Client: My target is a bacterial DUF2190 family protein: MASGPAKFVQEGGSIDYTPGADVLVGAVVVQADLIGITQAPIKAGQLGSIAVTGVFDFNKAVGAGSAIPAGTLTYWDAAAQNATKNAAAGANKLIGKAVKATVDADTIVRVRLQQ

My starting nanobody is: QVQLQESGGGLVQAGGSLRLSCVASGRTEYVQYIVWFRQAPGKERKFVAAINGPATTYAESVKGRFTISRDNAKNTVHLQMNSLKPEDTAVYYCHSNVLLLGAQYWGKGTQVTVSS

Folding the sequences together gives this model.
């Protein structure tokens, strides 16, 4: 029986990650269009992992017009270190969808990772 | 645990300045995102300014007049408020999340009163 050009490796809820600098737990790691979340601290050069599925709380952008309705595509603003509904023409990478509505004054948004 | 304590409020004439401080104590290594809110009597709490690491953001109504800054050595965030107006009158609260613990922290507030 011949095999195709692909092989199962793992379920893929988390993936391997070796950082170039120390990272803390709860770090938002951006690898091009992939968003992953560290769930433990990882030292530079050490093999660790990032979660690429799941539901996470993120610090949210605040102020007028910043509310994120439930189901809204939600993006990571690395410069502000906040989640936002503003894609910024691709400068902000997609995290996933908000699972619970927020208002302008909310400082946290709950997002299901979806890539 | 984290405790947040505001100070620097008071009575000031319109056009004047005040400098508020928010001092964090306890497990301060987890405190990165500090948000100032204000609440006038009978009104909803409103966003004023936020600092997250080096990043700062401001409500449109205070841009150019207020400046938020951080002194990491003293675990203190400051809100410099210039060109104060009567509509800036409110109780000012500092707020922080510690997402790791699922906990939110609020100071007790400091009153700012701007007379015309």
């Amino acid at each position: 029986m011949a095999s195709g050009p692909a092989k199962f490796v793992q379920e893929g809820g988390s993936i391997d990650y070796t950082p170039g600098a120390d990272v803390l737990v709860g770090a938002v790691v951006v690898q091009a269009d992939l968003i992953g979340i560290t769930q433990a601290p990882i030292k530079a050069g050490q093999l660790g992992s990032i979660a690429v599925t799941g539901v996470f709380d993120f610090n949210k952008a605040v102020g007028a017009g910043s509310a994120i309705p439930a189901g809204t595509l939600t993006y990571w603003d690395a410069a502000a270190q906040n989640a936002t509904k503003n894609a910024a023409a691709g400068a902000n990478k997609l995290i996933g969808k908000a699972v619970k509505a927020t208002v302008d004054a909310d400082t946290i948004v709950r997002v299901r990772l979806q890539q | 645990q984290v405790q947040l304590q505001e100070s620097g409020g008071g009575l000031v004439q319109a056009g004047g300045s005040l400098r508020l401080s928010c001092v964090a104590s306890g497990r301060t290594e987890y405190v990165q995102y500090i948000v100032w809110f204000r609440q006038a009597p009978g009104k909803e709490r409103k966003f004023v300014a936020a600092i997250n690491g080096p990043a700062t953001t401001y409500a449109e109504s205070v841009k150019g007049r207020f400046t938020i800054s951080r002194d990491n050595a003293k675990n203190t965030v400051h809100l410099q408020m210039n060109s104060l107006k009567p509509e800036d009158t409110a109780v000012y609260y500092c707020h922080s999340n510690v997402l790791l613990l699922g906990a939110q922290y609020w100071g007790k507030g400091t009153q700012v009163t701007v007379s015309s």

How does it sit?

Consultant: Every structure here is computed, and every verdict on binding rests on a predicted score for the interface rather than a measurement. Numbering is sequential along each chain, not by an antibody scheme.

The binder's CDR1 residue Y33 lies against target N59 and hydrogen-bonds to the K60 backbone. In CDR2, N52 hydrogen-bonds to target Q81 and N82, and A55 touches A80. Framework F37 and F47 cover target A105, T107, V62 and G63. In CDR3, H95, N97, L99 and Q104 meet target T107, I108 and the strand at D57 and F58, while L100 touches V25. Each variant is compared with the parent, the best design so far.

Client: What about H to D at position 95? The histidine rests on target T107 and hydrogen-bonds to it.

Consultant: Predicted binding is far weaker, and no reliable pose emerges. Losing the ring and placing a negative charge in the interface may both be costly.

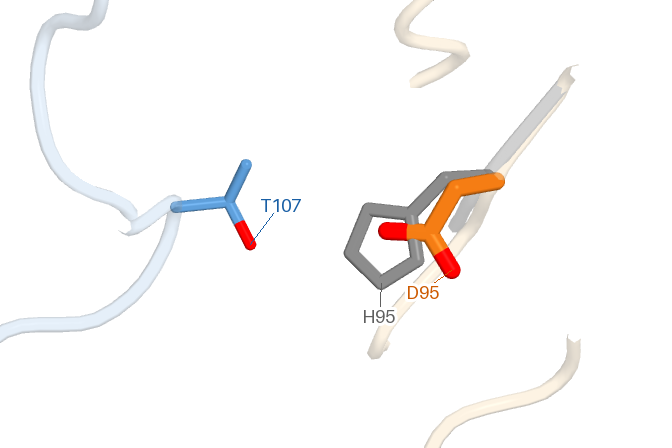
H to D at position 95 near target T107, overlaid on the parent's pose, with the old side chain gray, the new one orange and target residues blue. Each close-up shows one of several predicted models, with close polar atoms joined by dashes; the description keeps to bonds found in a majority of the models.

Client: And G to I at position 53, in CDR2? The glycine makes no consistent target contact.

Consultant: That is predicted to be harmless, but no gain. Isoleucine finds no lasting contact either, so the parent stays.

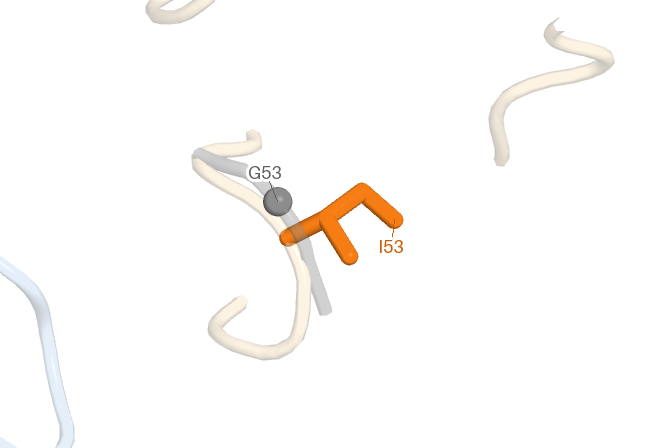
G to I at position 53, with no target residue near enough to draw.

Client: Y to L at position 33? The tyrosine meets target N59 and the K60 backbone.

Consultant: This variant is far inferior by the score, with an uncertain pose. Leucine is shorter and its side chain cannot hydrogen-bond, so it probably leaves the backbone without a partner.

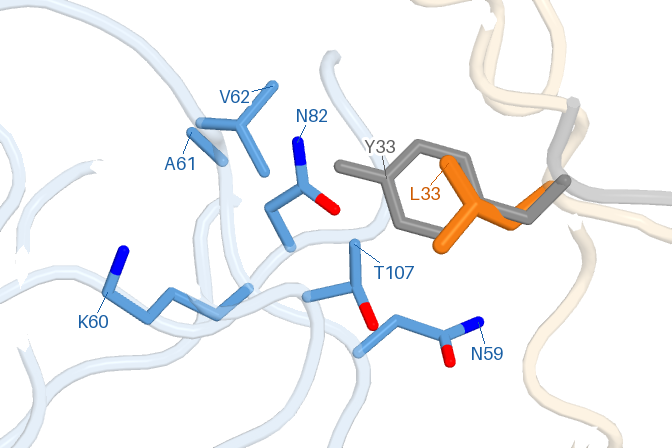
Y to L at position 33, near target N59, K60 and T107.

Client: How about H to Y at position 95, again replacing the residue on target T107?

Consultant: It is expected to hurt badly, and the binder has no dependable placement. With aspartate also failing, I infer a snug site suited to histidine's size and polarity.

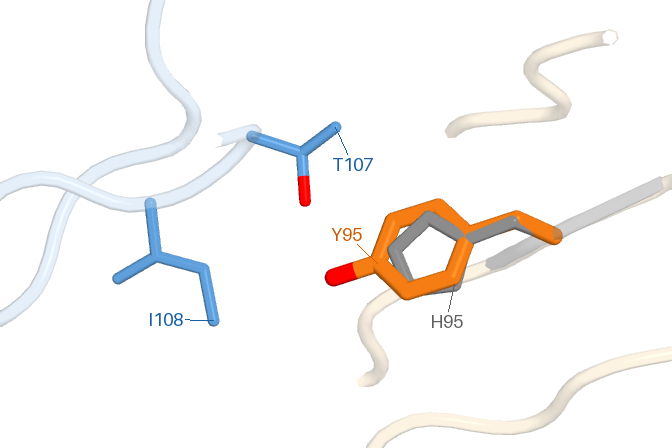
H to Y at position 95, overlaid on the parent's pose near target T107 and I108.

Client: What if Y goes to R at position 33, where it contacts target N59 and K60?

Consultant: The variant is predicted to bind more tightly and becomes the parent. Arginine keeps both contacts and adds a hydrogen bond to the target's T107 backbone. Its long chain and several donors probably let it bridge two loops. Elsewhere, binder F37 gains target V62, while the N52 bond to Q81, the H95 bond to T107 and the Q104 contact with I108 disappear.

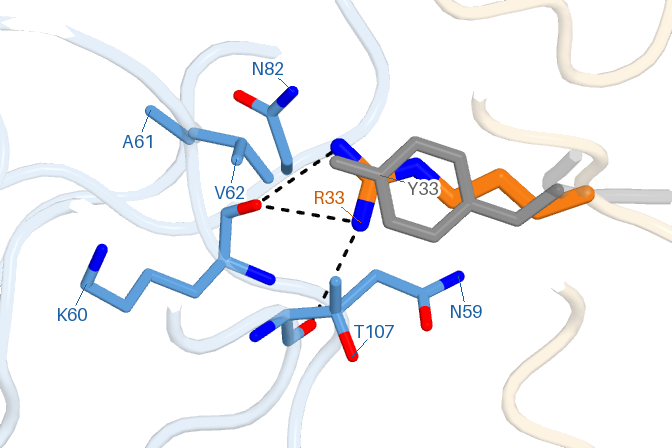
Y to R at position 33, near target N59, K60 and T107.

Client: L to T at position 99? The leucine lies against target D57, F58 and I108.

Consultant: Predicted binding drops sharply. Threonine hydrogen-bonds to target N59, as binder N97 now does, and binder Q104 regains I108. These apparently cannot replace the leucine's nonpolar packing.

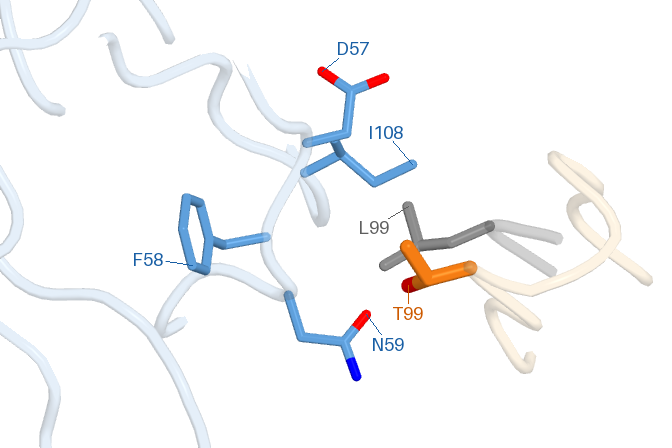
L to T at position 99, near target D57, F58, N59 and I108.

Client: Take the same leucine, with those three contacts, and change L to Y at position 99.

Consultant: That is predicted to be very harmful, and no convincing pose appears. A rigid ring tipped with a hydroxyl may fit poorly against this strand.

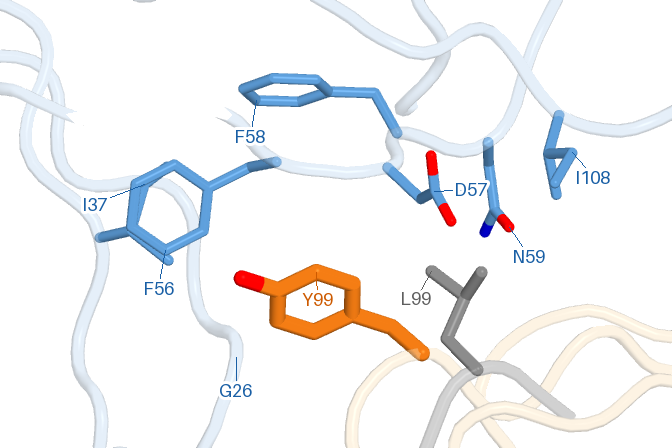
L to Y at position 99, near target F56, D57, F58 and I108.

Client: And L to N at position 99, on that same patch?

Consultant: It is predicted to bind much more weakly. Asparagine touches target D57 and hydrogen-bonds to its backbone and to N59. Binder N97 also bonds to N59, but position 99 loses F58 and I108, and binder F37 loses A105. Though close to leucine in size, asparagine is probably too polar.

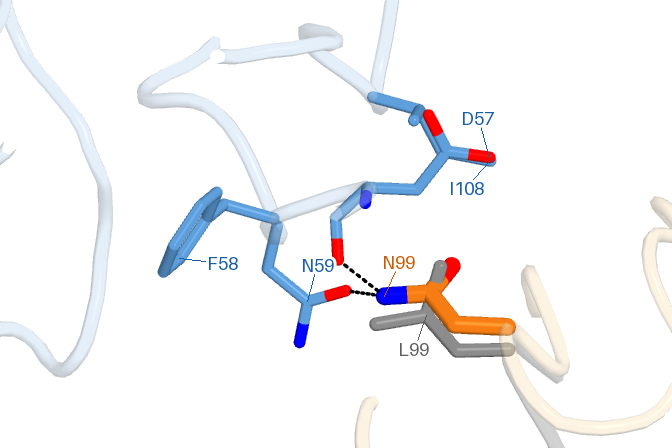
L to N at position 99, near target D57, F58, N59 and I108.

Client: N to Q at position 97? The asparagine hydrogen-bonds to target T107 and touches I108.

Consultant: By the score, it is far inferior. Glutamine keeps both contacts, so they don't explain the drop.

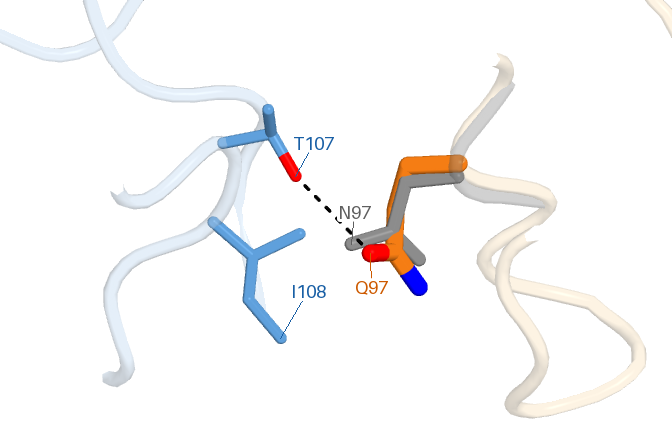
N to Q at position 97, near target T107 and I108.

Client: What does R to S at position 33 do? The arginine touches target N59 and bonds to the K60 and T107 backbones.

Consultant: Predicted binding is much weaker, without a settled pose. Serine can donate a hydrogen bond but is probably too short to span those loops.

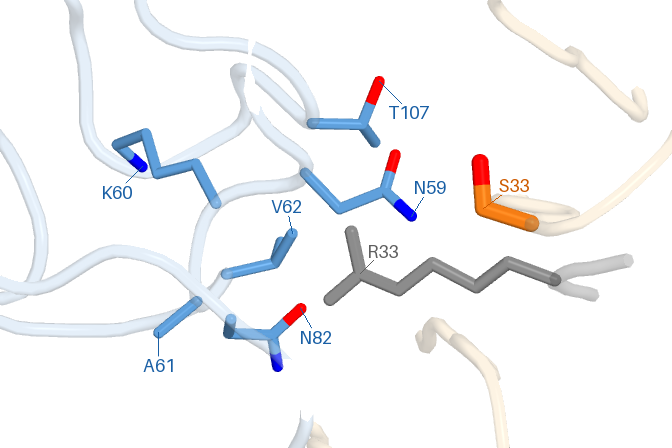
R to S at position 33, near target N59, K60 and T107.

Client: N to Y at position 97, replacing the asparagine on target T107 and I108?

Consultant: This is predicted to be helpful, and the new parent carries Y97 alongside R33. Tyrosine stays on target I108 but gives up the T107 hydrogen bond, and binder L99 loses F58. A broad ring against the nonpolar isoleucine may be worth more than that bond.

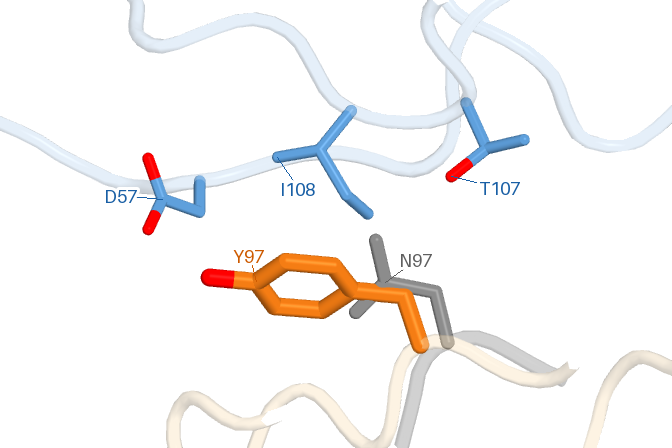
N to Y at position 97, near target D57, T107 and I108.

Client: What about N to T at position 52 together with Y to F at position 97? N52 now only grazes target N59 and Q81, and Y97 lies on I108.

Consultant: The pair is superior by the score, and both substitutions carry forward. T52 settles against target Q81 and F97 keeps I108, while binder R33 loses a hydrogen bond it was making to N82. The tyrosine hydroxyl looks dispensable, but neither substitution can be credited alone.

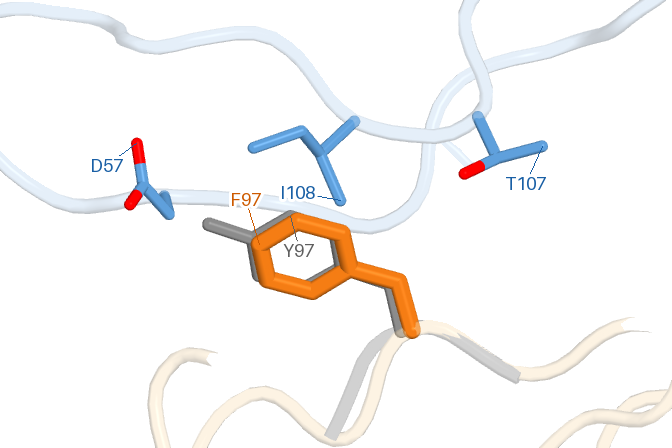
Y to F at position 97, near target D57, T107 and I108.

Client: T to Y at position 57, in CDR2? In this parent the threonine touches target A80.

Consultant: It is expected to hurt greatly, and the pose becomes unreliable. There may be too little room for a ring against that loop.

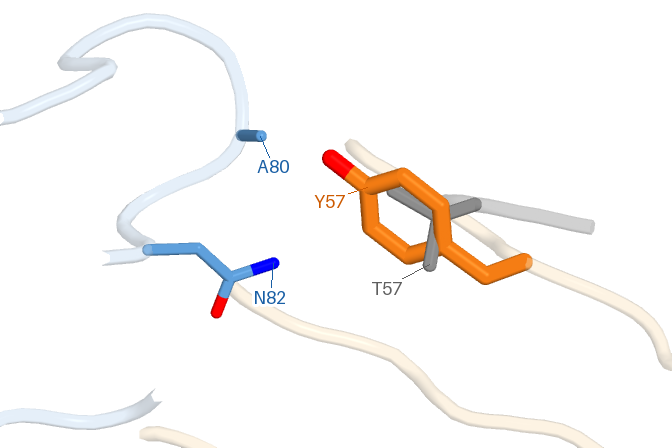
T to Y at position 57, near target A80 and N82.

Client: Suppose R to Y at position 33 comes with T to I at position 52. R33 meets target N59, K60 and T107, and T52 meets Q81.

Consultant: The variant is predicted to bind far more weakly and has no clear pose. Tyrosine already trails arginine as a single substitution, so it may contribute, but isoleucine's share is unknown.

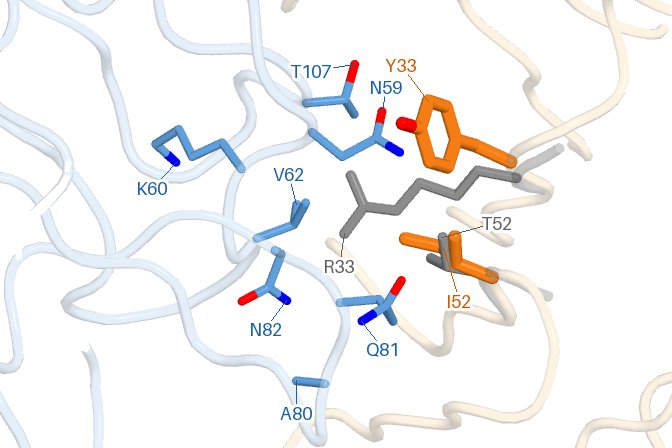
R to Y at position 33 and T to I at position 52, overlaid on the parent's pose near target N59, K60, Q81 and T107.

Client: And T to V at position 52 with L to V at position 99? T52 touches target Q81, and L99 now touches just D57.

Consultant: Together they are predicted to be very harmful, leaving the placement uncertain. One removes a hydroxyl and the other shortens a nonpolar side chain, and either could be responsible.

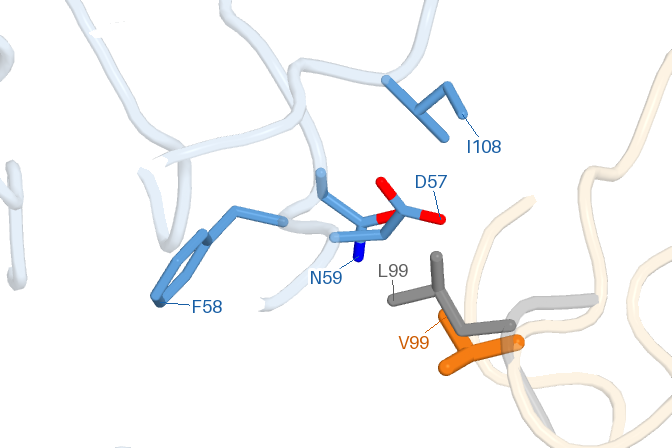
L to V at position 99, overlaid on the parent's pose near target D57, F58 and I108.

Client: F to M at position 97, where the ring lies on target I108?

Consultant: Predicted binding is weaker. Methionine still reaches I108, so contact alone doesn't explain it. A flat, rigid ring may cover that residue better than a flexible chain.

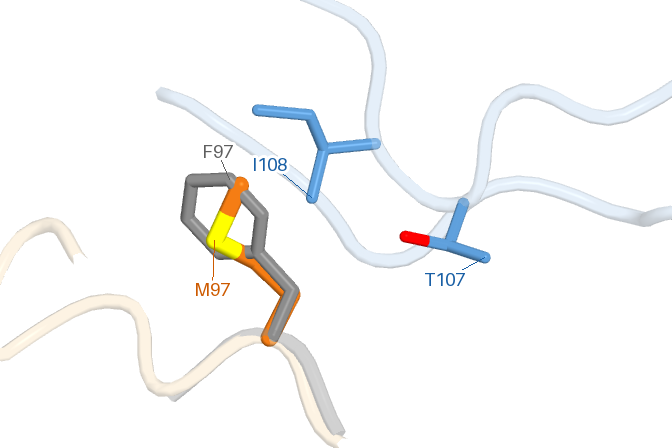
F to M at position 97, near target T107 and I108.

Client: T to G at position 57, the residue against target A80?

Consultant: That ranks as far inferior by the score. Glycine makes no lasting contact, and binder H95 regaining its T107 hydrogen bond doesn't compensate. Given the tyrosine result, this spot seems to need a side chain of modest size.

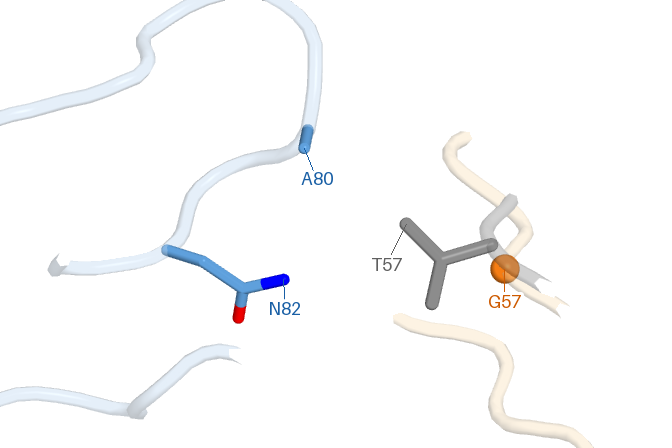
T to G at position 57, near target A80 and N82.

Client: L to W at position 99, replacing the leucine on target D57?

Consultant: It is predicted to bind more weakly, though the loss is milder than with the other replacements here. Tryptophan reaches target D57, F58, N59 and I108, but binder L100 loses V25. Its largely nonpolar surface may partly stand in for leucine while its bulk shifts the loop.

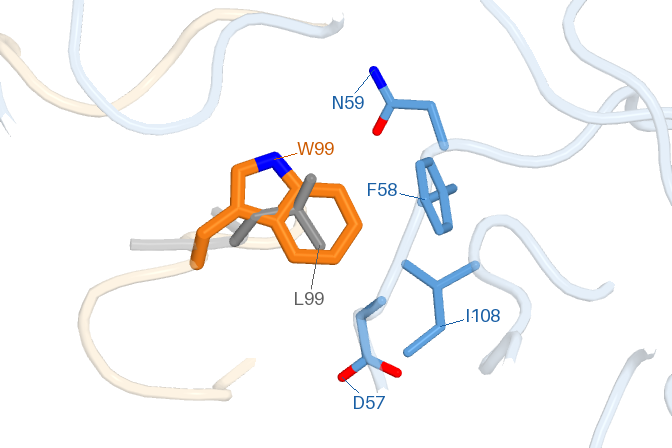
L to W at position 99, near target D57, F58, N59 and I108.

Client: R to Q at position 33, where arginine touches target N59 and links the K60 and T107 backbones?

Consultant: This is expected to hurt severely, with no trustworthy pose. Glutamine has a donor, but it is shorter and uncharged, and probably cannot make the same bridge.

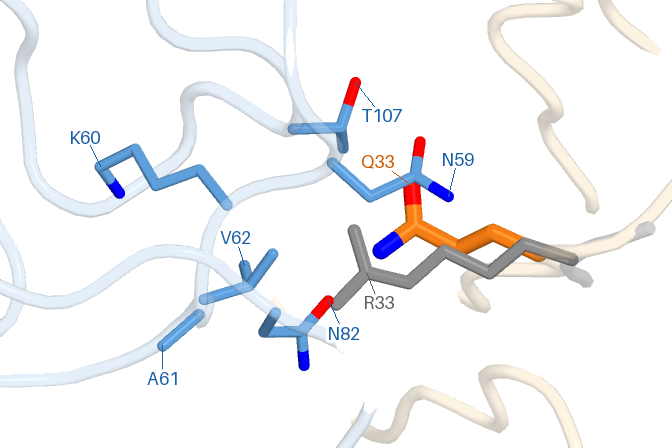
R to Q at position 33, near target N59, K60 and T107.

Client: Which design comes out best?

Consultant: The one with Y to R at position 33, N to T at position 52 and N to F at position 97. Its predicted binding is far stronger than the start's, and its interface is modelled with confidence. Its sequence is: QVQLQESGGGLVQAGGSLRLSCVASGRTEYVQRIVWFRQAPGKERKFVAAITGPATTYAESVKGRFTISRDNAKNTVHLQMNSLKPEDTAVYYCHSFVLLLGAQYWGKGTQVTVSS

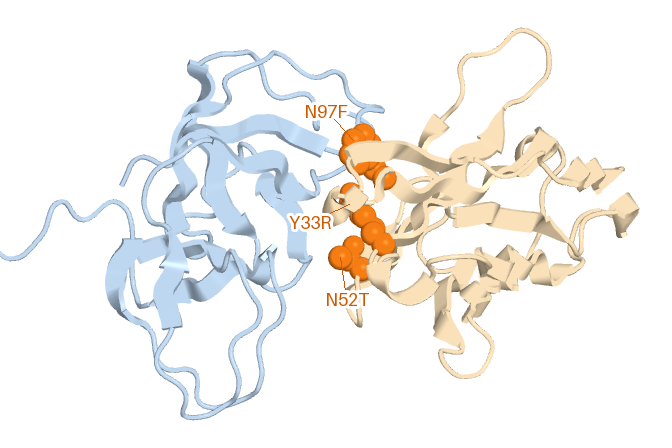
The whole final complex, with the target pale blue, the binder pale orange and the side chains that differ from the start as orange spheres.

Client: So what does this target want from a binder?

Consultant: The predictions favor a long hydrogen-bond donor at binder position 33, best of all arginine, to reach the target's K60 and T107 backbones. They favor an aromatic ring at 97 against target I108, leucine at 99 along the D57 strand, and histidine at 95 on T107. In CDR2 they favor threonine at 57 against target A80, and threonine at 52 against Q81, though the latter is supported only together with F97. Binder F37, F47, A55 and L100 add nonpolar contacts but are untested, and position 53 seems to matter little.

They disfavor shorter side chains at 33, aspartate or tyrosine at 95, glutamine or methionine at 97, polar or bulky replacements at 99, and either glycine or a large ring at 57. Extra hydrogen bonds or contacts do not ensure stronger predicted binding when the side chain fits its site poorly.